# A minibinder against a mycobacterial quinol monooxygenase

This site on the quinol monooxygenase from Mycobacteriaceae posed a mixed chemical problem. A binder had to cover a nonpolar surface of leucines, valines and prolines, find partners for exposed backbone groups, and accommodate the positively charged side chains around the edge.

Target sequence: MGVTVVLELKIKPESVAAARDIFRRALADTRAFPGNLGTDVLVDETDEDHWLIYELWESVAHDEAYRAFRAGEGKLTEVPALLTAPPVKTRYTTSDV

Starting design, a minibinder of 92 residues: GGTVTLAENKIIYNVVDKSGEELKFVLDTKKAEFSVYVIQNGKEIGPHILKSEKILLDFVDFFGIQFKSDEDLAFLKELSKIAVELKKALNQ

All structures and binding effects described here came from computation, and none was measured.

In the starting model, the binder's first helix ran along target residues P86 to K89 and set two phenylalanines against the nonpolar surface. Its strands covered target P80, A81 and L83, while binder D17, S19 and E21 met target K75. A script chose the replacements, which were always in the binder. Each variant was built on and compared with the parent, meaning the best design up to that point.

## K54Y

Binder K54, in the first helix, hydrogen-bonded to the backbone of target K89. Replacing it with tyrosine was computed to be strongly unfavorable, and the starting design remained the parent. The variant could not be placed reliably on the target. A rigid aromatic ring probably could not reproduce the reach of lysine's flexible, amine-tipped chain.

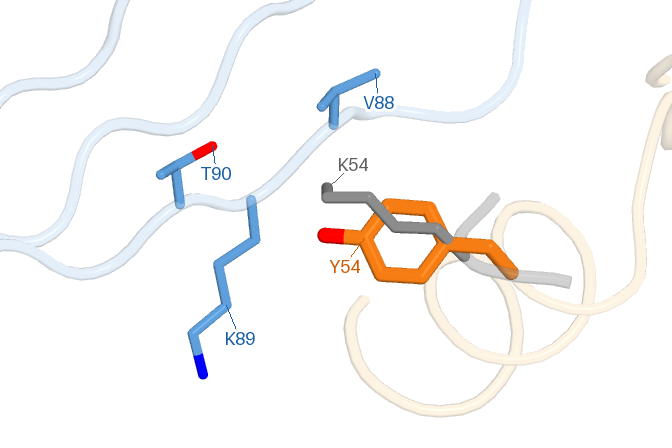
K54Y near target V88, K89 and T90, with the old side chain in gray, the new one in orange and target residues in blue. The close-ups each come from a single predicted structure, whose polar contacts are dashed; the text counts only contacts that most of the models share.

## D58N+F63Y

Both positions lay in the first helix. D58 rested against target K89 and hydrogen-bonded to its backbone, while F63 touched target V79, P80 and P87. Together the replacements were expected to hurt badly, and neither was kept.

Y63 retained the phenylalanine's partners, but N58 only grazed target P87, V88 and K89. Binder K54 and H48 lost their hydrogen bonds to the target backbone, and F62 lost target L76, although H48 gained P86. Removing the charge at 58 was a plausible cause, but the two effects could not be separated.

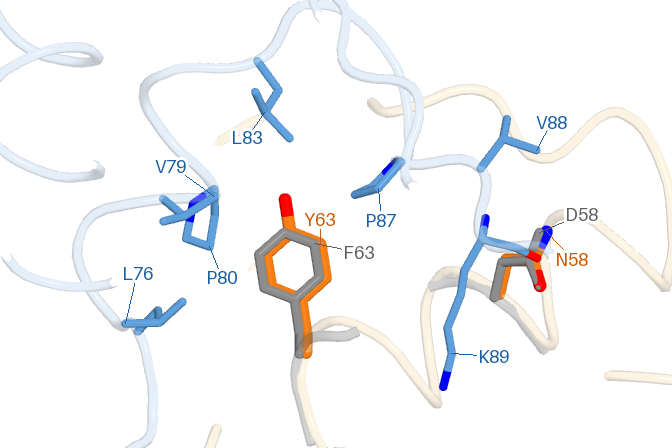
D58N+F63Y, with target residues including V79, P80, P87 and K89.

## L50F+K51P

L50, in the binder's sixth strand, touched target P86, and K51 in the following loop had no lasting target contact. The pair was computed to be favorable, and this variant became the parent.

F50 stayed on target P86, now joined there by binder H48 and F59, while P51 remained clear of the target. Binder S19 came to rest against target K75, and E21 lost its salt bridge to that lysine. Aromatic faces often sit well on proline rings, and P51 may have stiffened the loop, but neither replacement was tested alone.

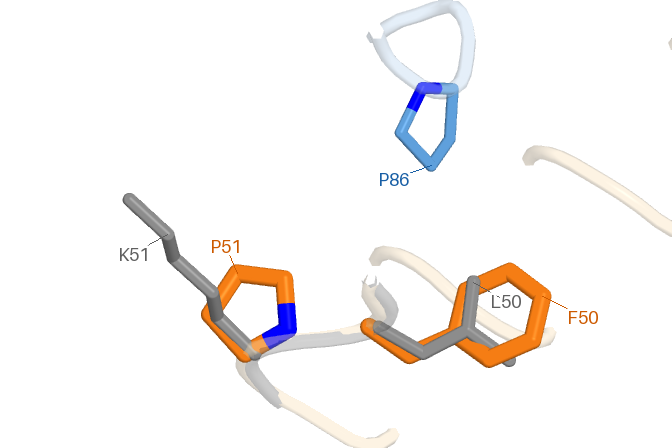
L50F+K51P beside target P86.

## D17E

D17, in the binder's second strand, formed a salt bridge with target K75. Lengthening it to glutamate was computed to be essentially neutral, so the parent kept aspartate. E17 made the same salt bridge, suggesting that the flexible lysine could meet a carboxylate at either length.

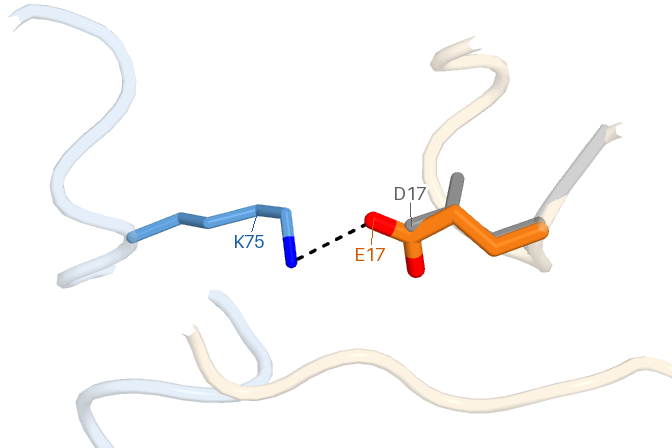
D17E beside target K75.

## F62W

In the parent, F62 reached from the first helix into a hydrophobic pocket formed by target L7, L9, F23, L76, V79 and P87. Tryptophan here was expected to hurt severely and was not carried forward. No dependable model of the complex emerged. The larger indole may have been too bulky for a pocket that accommodated a phenyl ring.

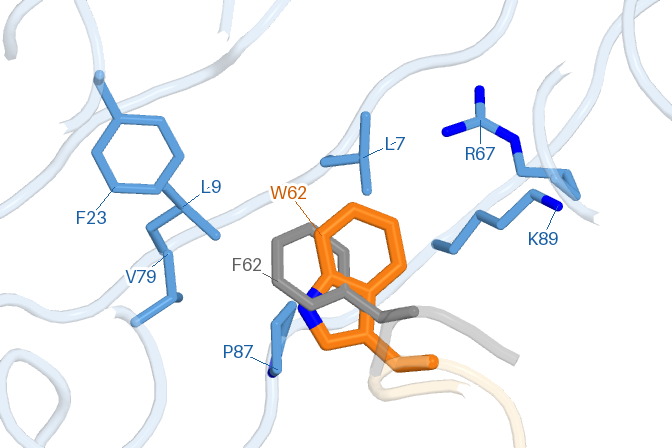
F62W, with target residues including L7, L9, F23, V79 and P87.

## F63V

The neighboring F63 lay across target V79, P80 and P87. Computation rated valine highly unfavorable, and the parent stood.

V63 touched only target P80. Binder G64 lost its backbone hydrogen bond to target K75, S19 its close contact with K75, and F62 its contact with L76. In return, binder E21 regained its salt bridge and D61 touched target R67. The short, branched side chain probably could not span the surface that the ring had covered.

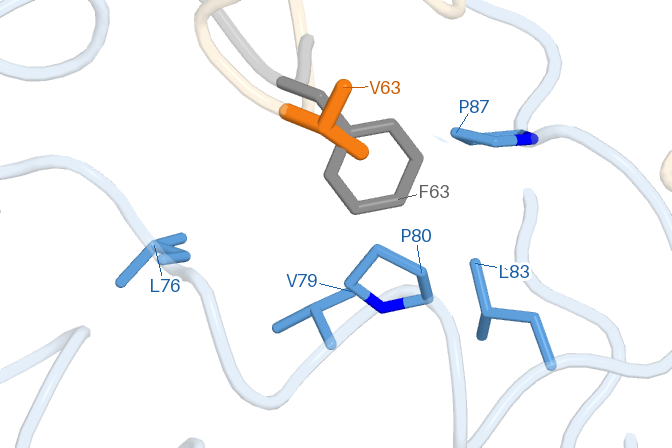
F63V among target L76, V79, P80, L83 and P87.

## I55L

I55, in the first helix, contacted target P86 and V88. Moving its branch point to make leucine was expected to hurt a great deal, so isoleucine stayed.

L55 kept target V88 but lost P86, and binder F59 also came away from that proline. The E21 salt bridge to target K75 returned. Since the two isomers are similarly hydrophobic, the fit around P86 appeared to depend on shape.

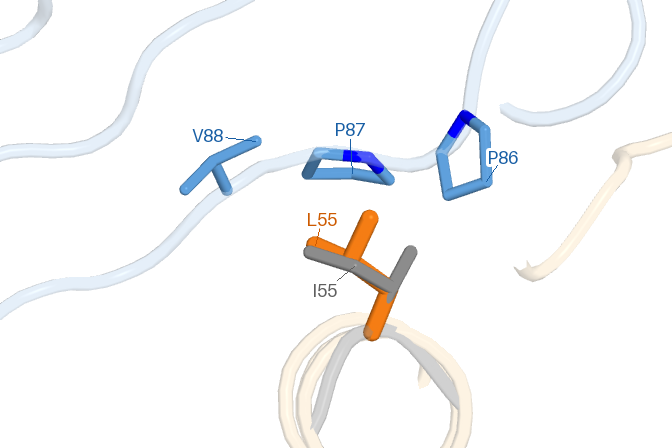
I55L beside target P86, P87 and V88.

## D58V

Binder D58 lay against target V88 and K89 and hydrogen-bonded to the K89 backbone. A valine in its place was computed to be very unfavorable and was dropped. The binder's position on the target became uncertain. Valine offers neither a charge nor a side-chain hydrogen bond, and its branching suits helices poorly, any of which may have contributed.

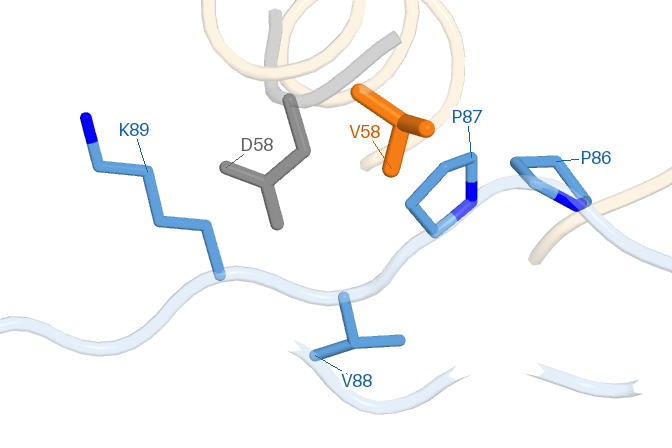
D58V near target P86 to K89, with the variant overlaid on the parent's pose.

## K54V

This variant put valine in place of K54, the binder lysine that hydrogen-bonded to the backbone of target K89. It was expected to hurt heavily, leaving the parent unchanged. As with tyrosine, no trustworthy binding arrangement was found. That both a large and a small replacement fared so poorly pointed to a need for lysine's long reach or its charged tip.

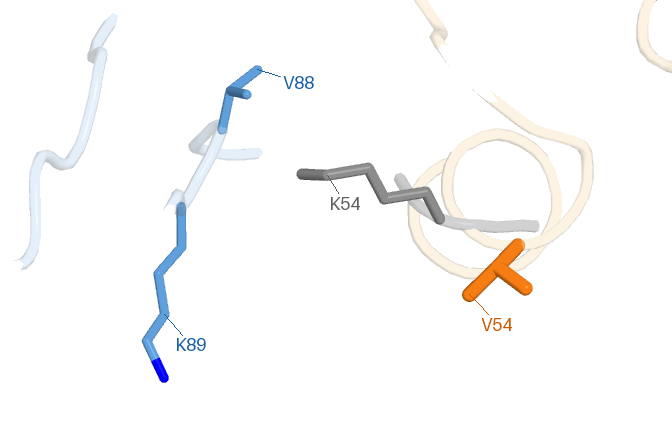
K54V beside target V88 and K89.

## D58Q

Glutamine offered a longer, neutral but still polar replacement for D58, which touched target V88 and K89 and bonded to the K89 backbone. The computed effect was strongly unfavorable, and aspartate was retained.

Q58 preserved that hydrogen bond and the V88 contact. However, binder K54 lost its own bond to target K89, I55 lost V88, and S19 no longer rested against K75. Binder E21 gained a salt bridge to K75, and H48 gained contact with P80. One hydrogen bond was apparently not enough, perhaps because the short carboxylate also held K54 in position one helical turn away.

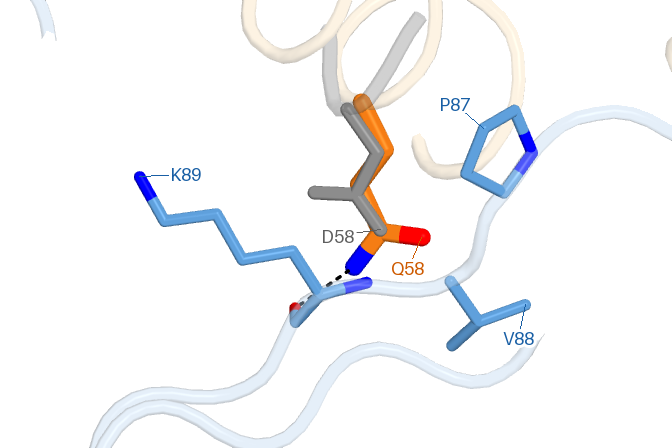
D58Q beside target P87, V88 and K89.

## F63I

Isoleucine replaced the F63 ring that covered target V79, P80 and P87. This was expected to hurt, though less than valine had, and it was not adopted.

Like V63, I63 reached only target P80. The G64 hydrogen bond and S19 contact with target K75 again disappeared, as did the F62 contact with L76, while the E21 salt bridge returned. An extra carbon may have softened the loss, but a branched aliphatic chain still seemed a poor substitute for a flat ring.

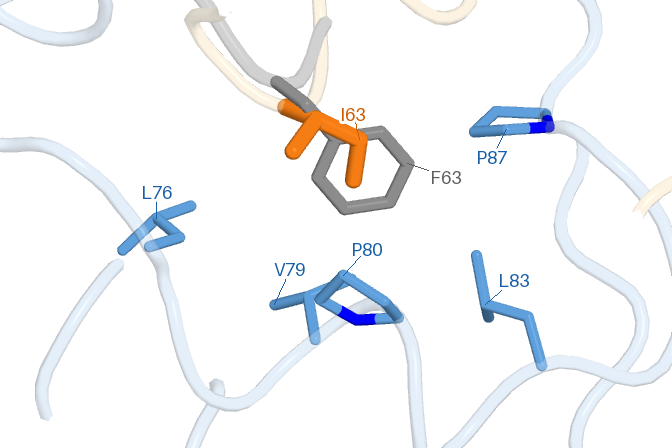
F63I among target L76, V79, P80, L83 and P87.

## F63H

Histidine put a smaller, more polar ring at the F63 position against target V79, P80 and P87. The replacement was computed to be favorable, and H63 joined F50 and P51 in the new parent.

H63 held target V79 and P80 but gave up P87, and binder F62 lost L76. Binder H48 moved its hydrogen bond from the backbone of target P80 to that of L83 and gained contacts with T84 and A85. The compact ring may have let H48 settle along this target loop. Unlike valine and isoleucine, histidine still reached V79, which could help explain the difference.

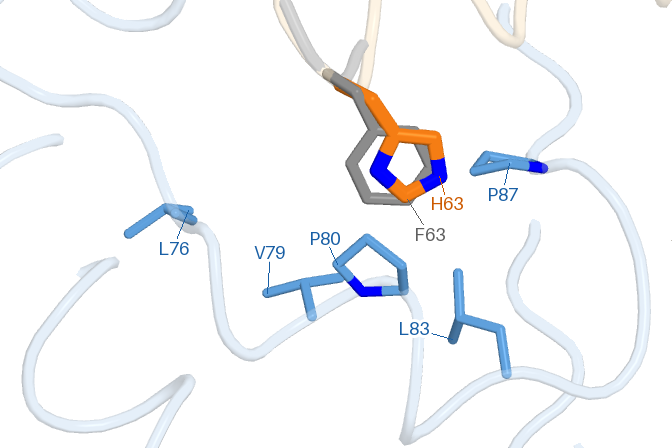
F63H among target L76, V79, P80, L83 and P87.

## I65E

I65 sat in the loop after the binder's first helix, with no persistent target contact. Glutamate there was expected to hurt greatly, and the parent was kept. The complex could no longer be modelled with confidence. Interface contacts did not explain this, though the isoleucine may have supported the binder's own fold.

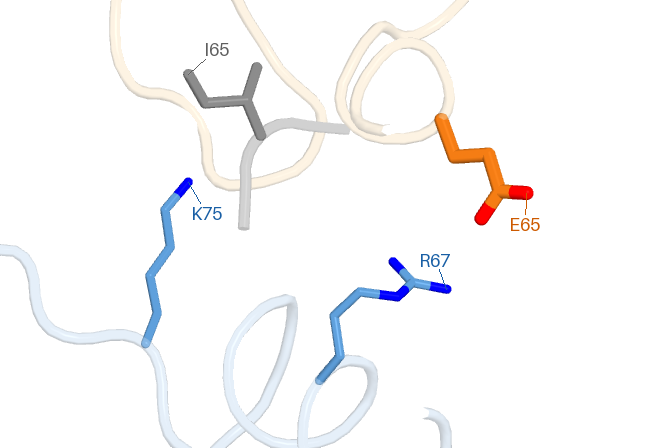
I65E near target R67 and K75, with the variant overlaid on the parent's pose.

## E44D

E44, in the binder's fifth strand, likewise made no regular contact with the target. Shortening it to aspartate proved highly unfavorable in the computation, so glutamate stayed. The variant had no well-defined placement on the target. The contacts gave no reason, although aspartate's low preference for strands was one possibility.

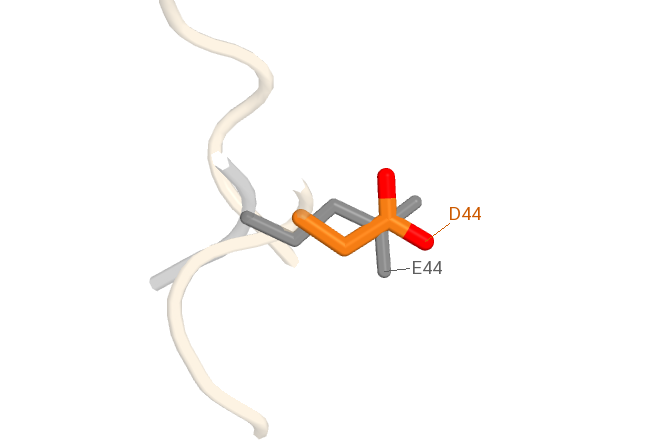
E44D, with the variant overlaid on the parent's pose and no target residue close enough to draw.

## D58Q

Glutamine was tried again, now in the parent carrying H63, where D58 still touched target V88 and K89 and bonded to the K89 backbone. Once more it was expected to hurt badly and was set aside. This time the model gave no reliable binding position at all, reinforcing the inference that aspartate's charge or short length mattered.

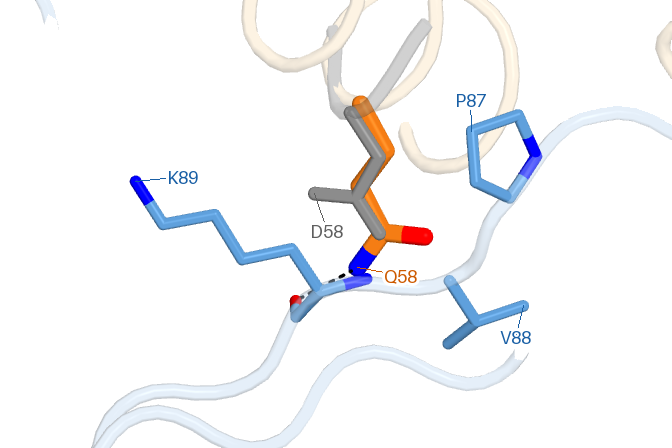
D58Q beside target P87, V88 and K89.

## F62R

F62 now contacted target L7, L9, F23, V79 and P87. Arginine was computed to be unfavorable, and phenylalanine was retained. The binder adopted a different pose, in which R62 had no stable target contact. Burying a charge in that pocket would probably have been costly. Together with the tryptophan result, this suggested that both size and nonpolar character counted here.

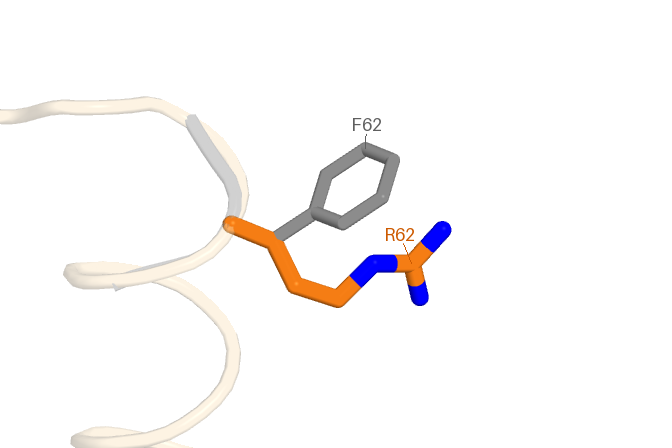
F62R, with the parent binder overlaid on the new pose and no target residue close enough to draw.

## H48F

H48, in the sixth strand, lay along target L83, T84, A85 and P86 and hydrogen-bonded to the L83 backbone. Phenylalanine was expected to help, and this variant became the parent.

F48 gave up the hydrogen bond but kept the same neighbors. Binder I45 gained contact with target P80, and the backbones of binder D61 and F62 formed hydrogen bonds with target R67. A more hydrophobic ring probably suited this largely nonpolar loop well enough to outweigh the lost bond.

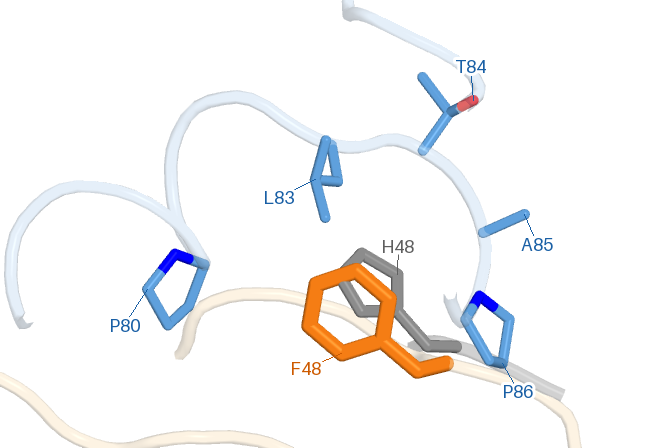
H48F beside target P80, L83, T84, A85 and P86.

## D58A

Alanine removed the carboxylate from D58, which still lay against target V88 and K89 and bonded to the K89 backbone. The computed effect was severely unfavorable, and the parent stayed.

A58 only brushed target P87 and K89. Binder K54 lost its hydrogen bond to K89, and D61 lost both its backbone bond and its salt bridge to target R67, though F48 gained P80. Since alanine is small and suits helices, the missing carboxylate was a likelier cause than crowding.

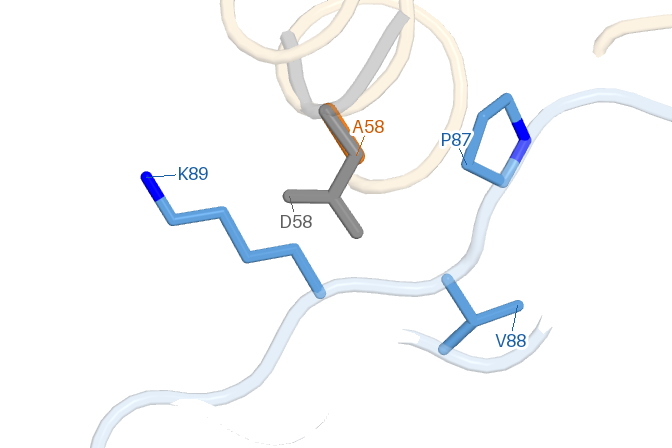
D58A beside target P87, V88 and K89.

## The resulting design

The best design overall carried H48F+L50F+K51P+F63H. It was computed to be far more favorable than the starting design, and its interface was predicted with confidence.

Final sequence: GGTVTLAENKIIYNVVDKSGEELKFVLDTKKAEFSVYVIQNGKEIGPFIFPSEKILLDFVDFHGIQFKSDEDLAFLKELSKIAVELKKALNQ

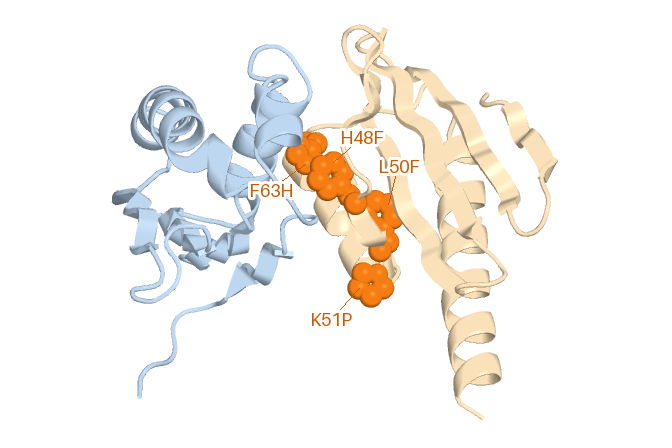
The whole final complex, with the target in pale blue, the binder in pale orange and side chains that differ from the start as orange spheres.

## What the predictions favor at this site

The predictions favored a nonpolar core built around binder F62, in the pocket of target L7, L9, F23, V79 and P87, where neither tryptophan nor arginine was tolerated. Position 63 preferred a flat ring over target V79 and P80, with histidine ahead of phenylalanine and both ahead of branched aliphatic chains. Along target L83 to P86, phenylalanine at 48 was preferred to a hydrogen-bonding histidine. Binder F50, I55 and F59 completed the cover of target P86. Position 55 needed isoleucine rather than leucine, and F50 was supported only in combination with P51.

At the polar edge, the models favored keeping binder K54 and D58 on the backbone of target K89, since every variant that altered either was expected to hurt badly. Binder D61 bridged target R67 and K89, and either acid served at position 17 opposite target K75. The predictions also argued against I65E and E44D, showing that a residue without steady target contacts was not necessarily free to change.